Designing a helical minibinder against a Sphingomonadaceae ferredoxin

The surface in question, on a ferredoxin from Sphingomonadaceae, is built almost entirely of helices. It is rich in cysteine, alanine and methionine, with aliphatic, polar and charged side chains among them. The binder is a three-helix protein of 83 residues.

Target sequence: MAAHRQCVETATYAIGQDRSAESAKRIAILLDCAELCQVTANSMLRKSSQHALLCEACARLCENCAEACLSKDSDAVMRNCATICRDCARACRDMASMRM

Starting binder sequence: SPLNQIIFAIIMAQITIMIAFKLMNSKDPKVQKYKEKFEKLRAKVDAAIAAVKGGDEENAPSEEEAEELLDELEELLRELEES

In silico complex, binder last:
Amino acid sequence: MAAHRQCVETATYAIGQDRSAESAKRIAILLDCAELCQVTANSMLRKSSQHALLCEACARLCENCAEACLSKDSDAVMRNCATICRDCARACRDMASMRM
Amino acid sequence: SPLNQIIFAIIMAQITIMIAFKLMNSKDPKVQKYKEKFEKLRAKVDAAIAAVKGGDEENAPSEEEAEELLDELEELLRELEES
Repeated sequence: MAAHRQCVETATYAIGQDRSAESAKRIAILLDCAELCQVTANSMLRKSSQHALLCEACARLCENCAEACLSKDSDAVMRNCATICRDCARACRDMASMRM
Repeated sequence: SPLNQIIFAIIMAQITIMIAFKLMNSKDPKVQKYKEKFEKLRAKVDAAIAAVKGGDEENAPSEEEAEELLDELEELLRELEES
């Protein structure tokens, strides 16, 4: 329940705060991140030989997502989103460096 | 709303990465039980993300269904962090 309220509040806030091409760029980065994260998780669960490559790309994209959340106009809501993205990037980097 | 669906998809995808990482690194004897629970949840997440991307409102979860799925994912992550 708490996580869904935070998601709804973040989306509502973003719409009200940013009606420009910059908002569209942020959303596109976030969607790319969501897609790559899902592909990467599926690859890890299948024990794909390509998981390290996907994890590295996912880590880079999650870092870009965190930066997209942090503009000079960012508030507490967007900074919290950036923290989640940074945690995801850290997990992806750890997975990319995993040895067999 | 379409934007809310996108935000839910992002958060769910990020949590599934964290769960997958914990599962692959877990030495817990109960890891197989956690993996089975995660696979059921992940199938729902995959379907939800695909529907959001394709604009398939028939298969997209309602906001309530997305919220429940997110709550289950967060609970599983907490359990893995504590194990």

Every structure and every effect on binding described here is computed, not measured. The starting design has no reliable placement on the target. Each candidate adds substitutions to the best design so far and is compared with it, and they carry forward only where noted.

The first candidate changes methionine 18 in helix 1 and arginine 42 in helix 2 both to lysine, and is predicted to bind worse. Neither it nor the start docks convincingly, so there are no trustworthy contacts to explain why.

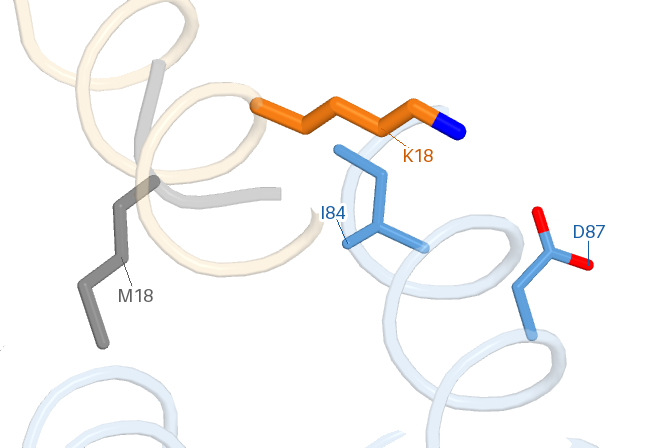
Methionine 18 to lysine near target Ile84 and Asp87, with the old binder laid onto the new pose, the old side chain gray, the new one orange and target residues blue. Only one of the repeated predictions is pictured each time, with dashes for its possible hydrogen bonds; only those that persist from model to model count as bonds in the text.

With isoleucine 7 to methionine, isoleucine 17 to tyrosine and lysine 53 to histidine, predicted affinity falls. Helix 1 loses two branched side chains and helix 2 a charge, but the placement stays uncertain and the cause unknown.

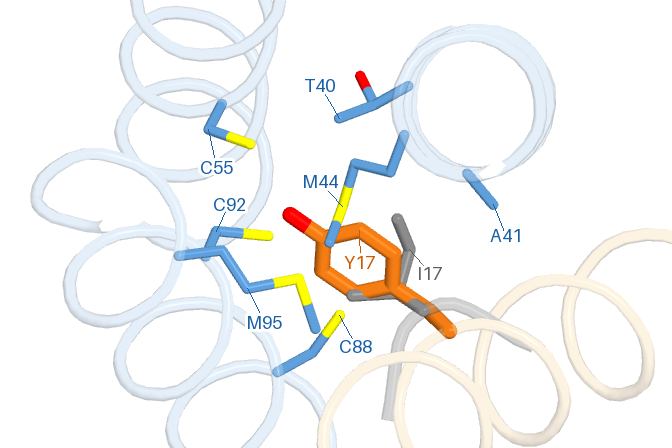
Isoleucine 17 to tyrosine among target Thr40, Ala41, Met44, Cys88 and Cys92.

Isoleucine 6 to valine, phenylalanine 38 to methionine and glutamate 67 to leucine leave predicted binding about the same. These substitutions, one per helix, produce no defined complex.

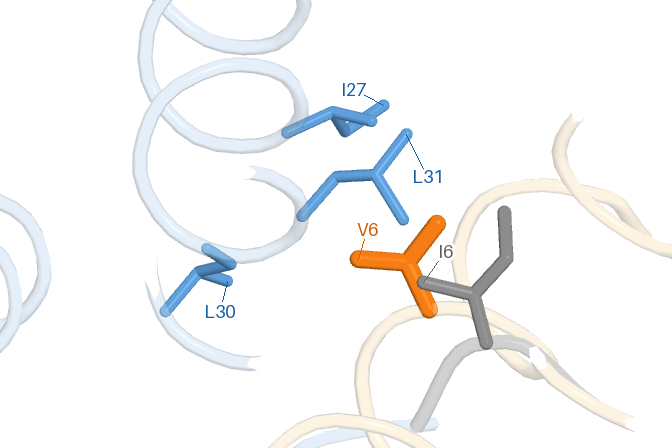
Isoleucine 6 to valine beside target Ile27, Leu30 and Leu31.

Phenylalanine 21 to isoleucine, alone, is computed to be unfavorable. A branched side chain replaces a ring in helix 1, though without a dependable pose we cannot say what is lost.

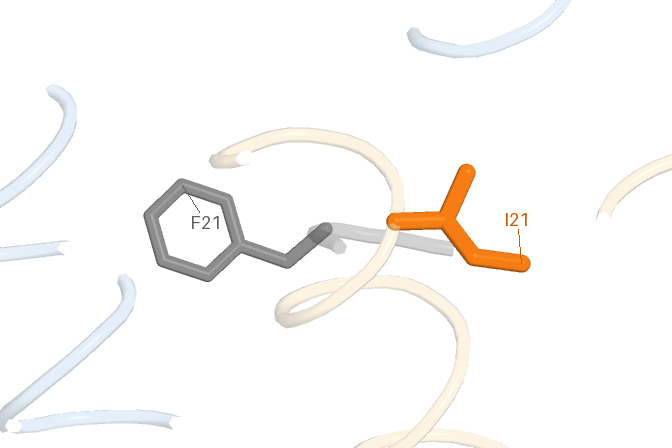
Phenylalanine 21 to isoleucine, with the old binder laid onto the new pose and no target residue near enough to draw.

Next come isoleucine 17 to phenylalanine, methionine 24 to leucine and aspartate 46 to glutamine, and predicted affinity is essentially unchanged. Two hydrophobic exchanges in helix 1 and a neutralized charge in helix 2 leave the docking unresolved.

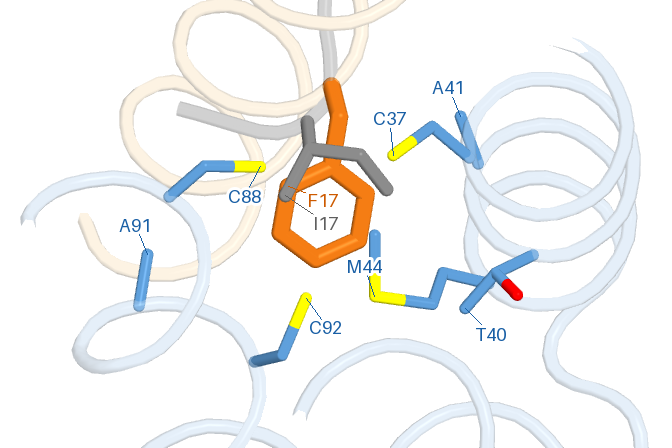
Isoleucine 17 to phenylalanine among target Cys37, Thr40, Ala41 and Cys88.

Alanine 13 to glutamine, glutamine 14 to lysine and phenylalanine 21 to isoleucine are together computed to be neutral. All lie in helix 1. The first two may offset the third, but no credible pose shows how.

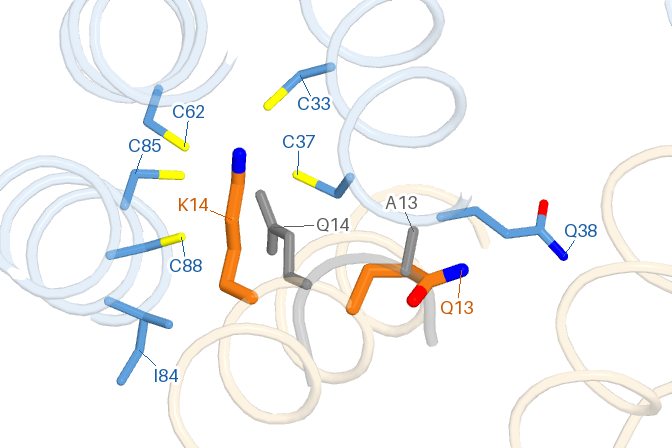
Glutamine 14 to lysine and alanine 13 to glutamine near target Cys33, Cys37, Gln38 and Cys85.

The candidate with isoleucine 10 to alanine and aspartate 46 to glutamine is predicted to bind far better. The complex is now well defined: Ala10 in helix 1 rests against target Leu30, and Gln46 in helix 2 grazes target Gln38 and Asn42. A smaller side chain at 10 plausibly lets the helix lie closer. Gln46 brought no gain in its earlier combination, but neither substitution is tested alone. Both carry forward.

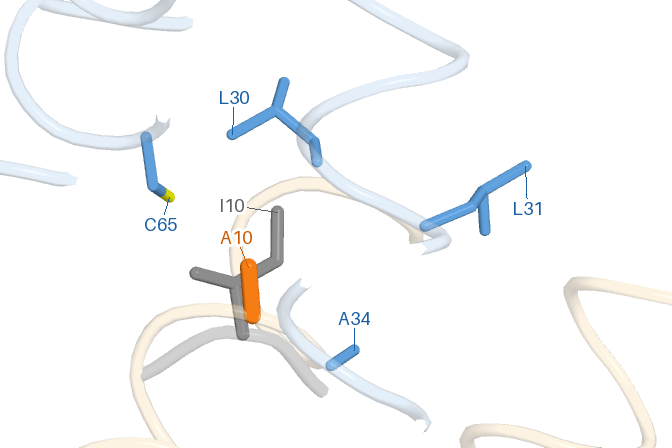
Isoleucine 10 to alanine beside target Leu30, Leu31, Ala34 and Cys65.

Alanine 20 to tryptophan makes predicted affinity fall sharply. The helix 1 alanine sits against target Ala41 and Met44, and with tryptophan the defined pose disappears. An indole probably cannot fit where a methyl group does.

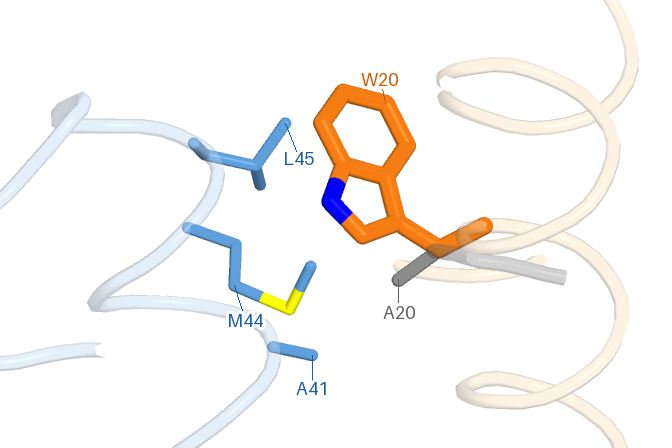
Alanine 20 to tryptophan beside target Ala41, Met44 and Leu45.

Leucine 70 to asparagine is expected to give a weaker binder. In helix 3, the leucine lies against target His4 and Arg5, whereas asparagine finds no lasting partner. The binder shifts: its Ile11 and Ile17 gain target Cys81 and Cys92 respectively, while its Leu3 leaves target Thr12 and Ile15 and its Ile7 leaves target Val8. The new packing apparently does not repay the losses.

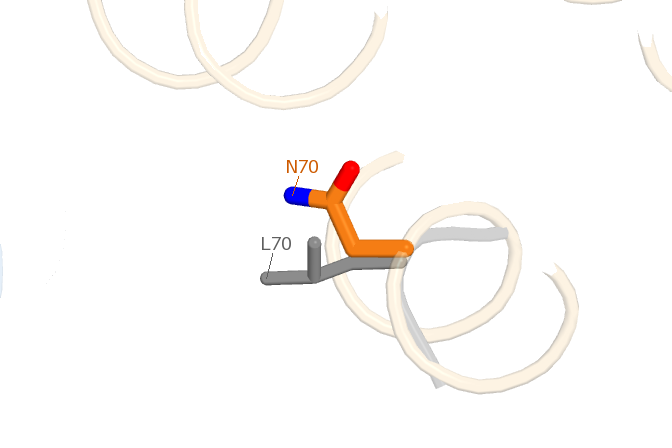
Leucine 70 to asparagine, with the old binder laid onto the new pose and no target residue near enough to draw.

Predicted affinity holds steady with phenylalanine 8 to tyrosine and arginine 42 to serine. Either ring in helix 1 touches target Val8. The arginine hydrogen-bonds to target Asn42 and leans on Leu45, while serine hydrogen-bonds to target Gln38 instead, and binder Met18 loses target Cys88. The exchanges seem to cancel, and the candidate is set aside.

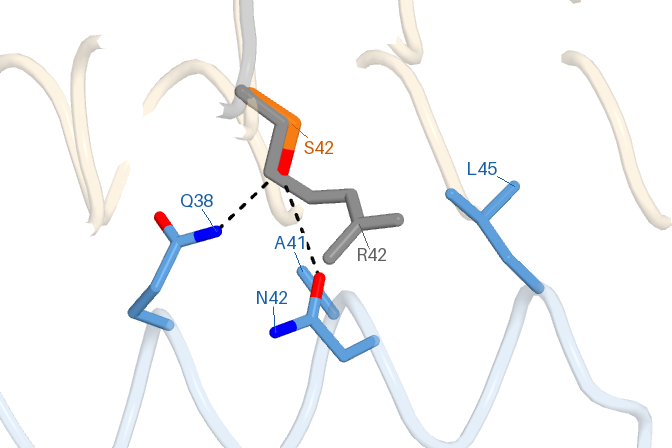
Arginine 42 to serine near target Gln38, Ala41, Asn42 and Leu45.

Alanine 9 to lysine with lysine 53 to isoleucine is computed to be strongly unfavorable. Beforehand, binder Ala9 just brushes target Ala34, and binder Lys53 forms a salt bridge with target Glu35. Afterward there is no reliable pose. Breaking the ion pair, crowding the interface with a long charged side chain, or both could be responsible.

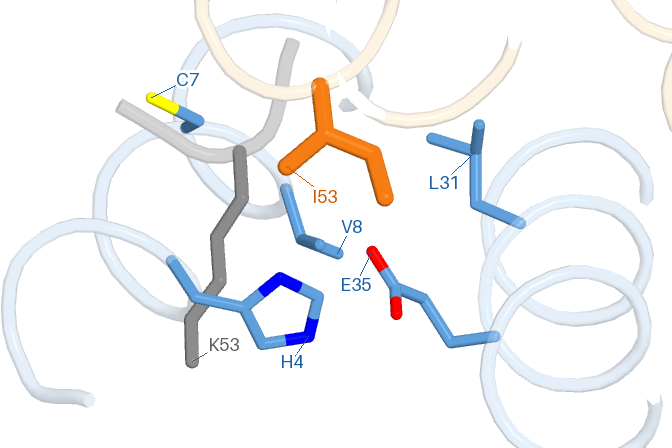
Lysine 53 to isoleucine near target His4, Val8, Leu31 and Glu35.

With methionine 24 to leucine and lysine 27 to alanine, the design is predicted to bind worse. Leucine keeps methionine's contacts with target Met44, Lys47 and Met100 but misses Met95, perhaps for lack of reach. Binder position 27, in a loop, has no persistent contact either way. Helix 1 also gains packing on target Met78, Cys81 and Ile84 while losing Val8, Thr12 and Ile15, so the cause is hard to localize.

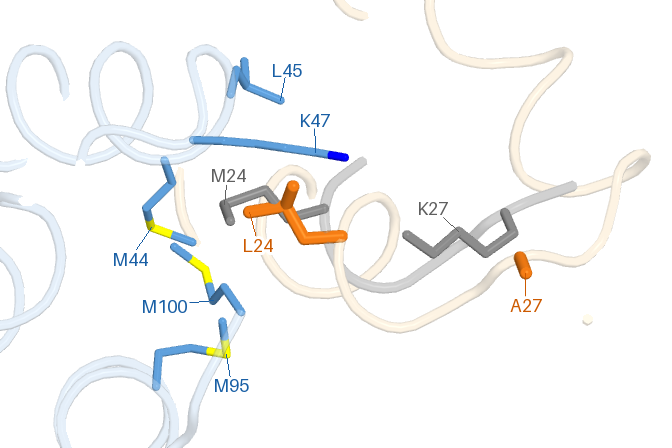
Methionine 24 to leucine and lysine 27 to alanine, with target Met44, Lys47, Met95 and Met100.

Combining phenylalanine 8 to tyrosine, glutamine 14 to methionine and arginine 42 to lysine gives a steep fall in predicted affinity. The binder no longer settles in one place. Its Gln14 had nestled among target Cys33, Cys85 and Cys88, and its Arg42 had engaged target Asn42 and Leu45. Since Tyr8 was tolerated earlier, suspicion falls on the other two substitutions.

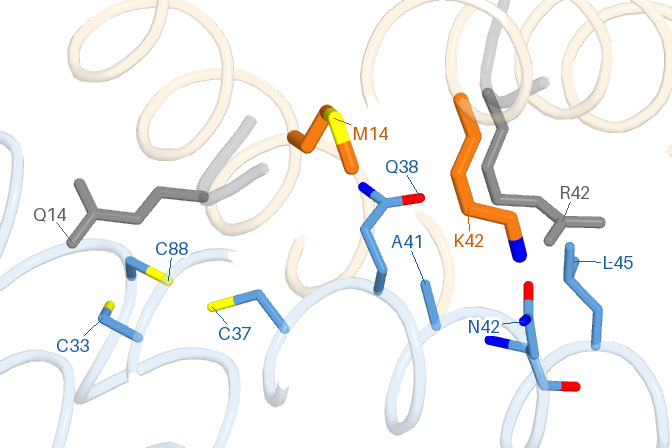
Glutamine 14 to methionine and arginine 42 to lysine, laid onto the earlier design's pose, with target Cys33, Asn42, Leu45 and Cys88.

Phenylalanine 21 to histidine is computed to be favorable. Histidine preserves the ring's packing against target Ala91, Asp94 and Met95 and adds a hydrogen bond to Asp94. A ring that can donate a hydrogen bond is likely a better neighbor for a carboxylate than a phenyl group is. This becomes the best design so far.

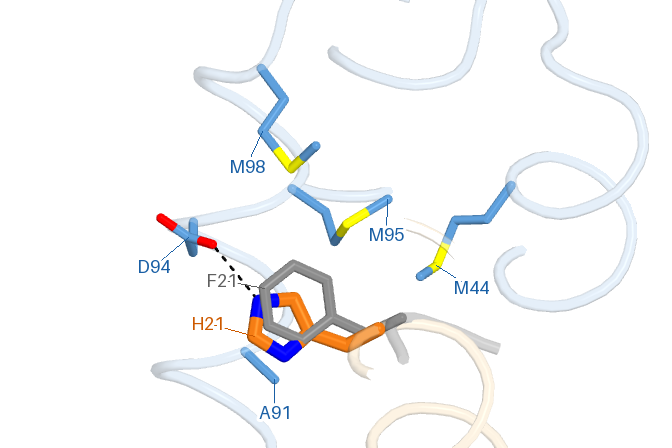
Phenylalanine 21 to histidine beside target Ala91, Asp94 and Met95.

With arginine 42 to lysine, leucine 70 to glutamine and aspartate 71 to glutamate, predicted affinity rises, and all three carry forward. Binder Lys42 keeps the hydrogen bond to target Asn42 but not the Leu45 contact. In helix 3, Gln70 trades target His4 and Arg5 for a hydrogen bond to target Asn80, and Glu71 lacks the aspartate's salt bridge to Arg5. Binder Leu3 releases target Thr12, Ile15 and Ile27, while binder Ile6 picks up Ile27 and binder Ile7 and Ile11 reach target Cys81.

Glutamine, one methylene longer than the asparagine tried at 70, may reach a partner that asparagine cannot, though the credit cannot be divided. Tolerance of Lys42 here also points toward Met14 as the earlier problem.

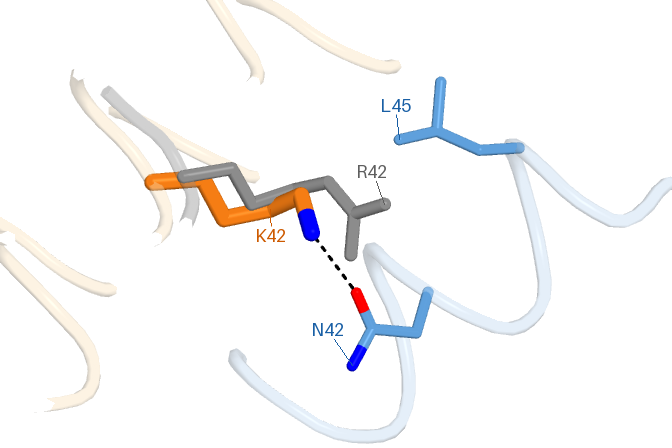
Arginine 42 to lysine beside target Asn42 and Leu45.

Isoleucine 11 to alanine, leucine 23 to glutamine and glutamine 46 to methionine are expected to make a much weaker binder. Binder Ile11 had covered target Cys81 and Ile84, binder Gln46 had met target Gln38, and binder Leu23 had only skimmed target Leu45. The placement now becomes uncertain. Lost hydrophobic bulk at 11 is a plausible cause, but it is not isolated.

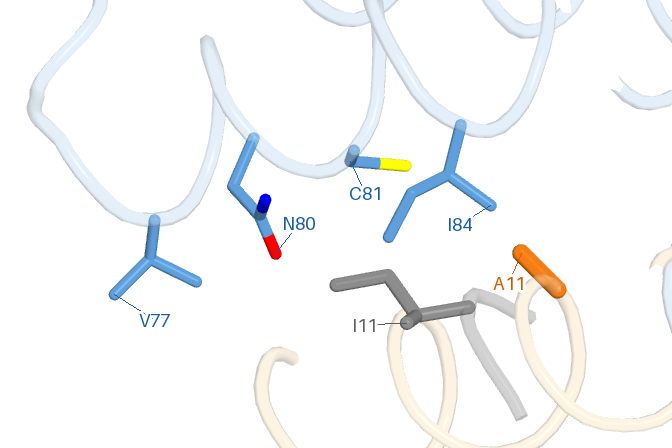
Isoleucine 11 to alanine, laid onto the earlier design's pose, with target Val77, Asn80, Cys81 and Ile84.

The candidate carrying methionine 18 to alanine and methionine 24 to phenylalanine is predicted to bind far worse. Alanine gives up the packing on target Asp87 and Cys88, while phenylalanine loses target Leu45 and gains His51 and Met100. Binder Ile15 and His21 also lose their packing on target Ile84 and Asp94 respectively, and binder Gln70 loses its hydrogen bond. A gap at one position and added bulk at the other may unseat the helix.

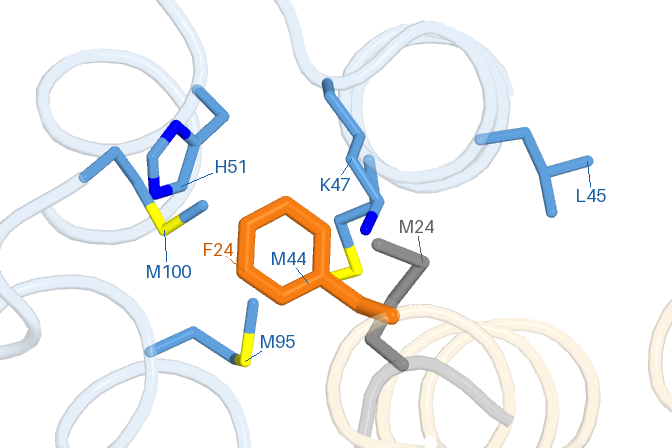
Methionine 24 to phenylalanine among target Met44, Lys47, His51, Met95 and Met100.

Asparagine 25 to phenylalanine is computed to be highly unfavorable. At the end of helix 1, the ring retains target Met98 and adds Met95. However, binder His21 no longer lies against target Asp94, and binder Gln70 loses its bond to target Asn80. The extra local contact seems to come at the expense of the wider fit.

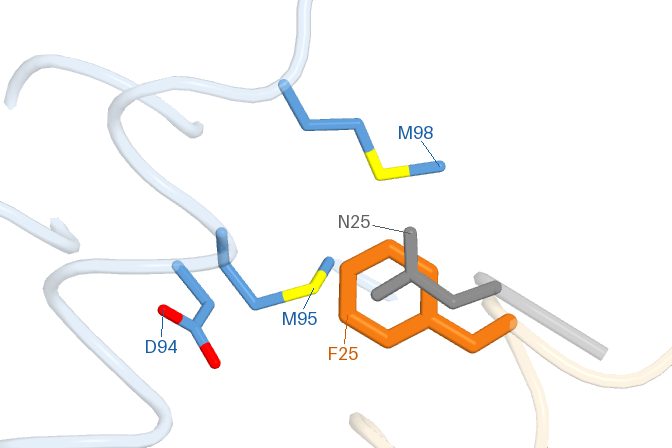
Asparagine 25 to phenylalanine near target Asp94, Met95 and Met98.

The best design overall differs from the start by Ala10, His21, Lys42, Gln46, Gln70 and Glu71. It is predicted to bind far better, with a confidently modelled interface.

Final binder sequence: SPLNQIIFAAIMAQITIMIAHKLMNSKDPKVQKYKEKFEKLKAKVQAAIAAVKGGDEENAPSEEEAEELQEELEELLRELEES

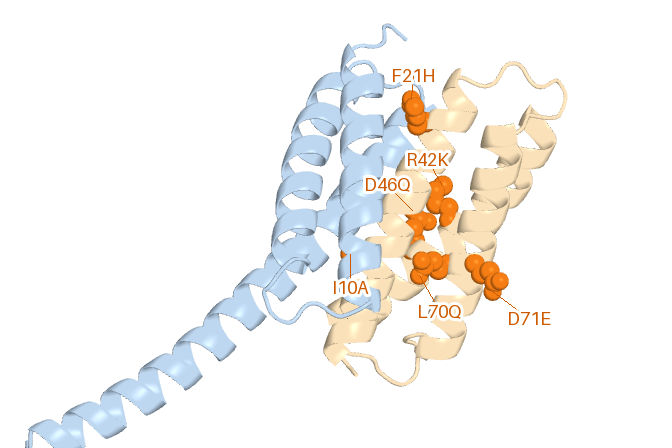
The final complex, with the target pale blue, the binder pale orange and side chains that differ from the start as orange spheres.

The predictions favor a binder that lays one largely hydrophobic helix closely along this target. Binder Ile6, Ile7, Ile11 and Ile15 cover the patches around target Leu30, Met78 and Ile84, binder Ile17 sits among target Cys37, Cys58 and Cys88, and flexible methionines suit binder positions 18 and 24. Small side chains are favored at 10 and 20. Two polar residues belong on this face: Gln14, which hydrogen-bonds to the backbone of target Cys85, and His21, which hydrogen-bonds to target Asp94 and is the only gain traced to a single substitution.

Alongside, binder Phe38 and Ile49 add hydrophobic packing, and the models favor long polar side chains, with binder Lys42, Gln46, Lys53 and Gln70 facing target Asn42, Gln38, Glu35 and Asn80 respectively. The predictions argue most directly against large aromatics at binder positions 20 and 25 and asparagine at 70. From combined substitutions, and so less certainly, they also discourage trimming the binder's Ile11 or Met18, replacing its Gln14, Met24 or Lys53, or putting lysine at position 9.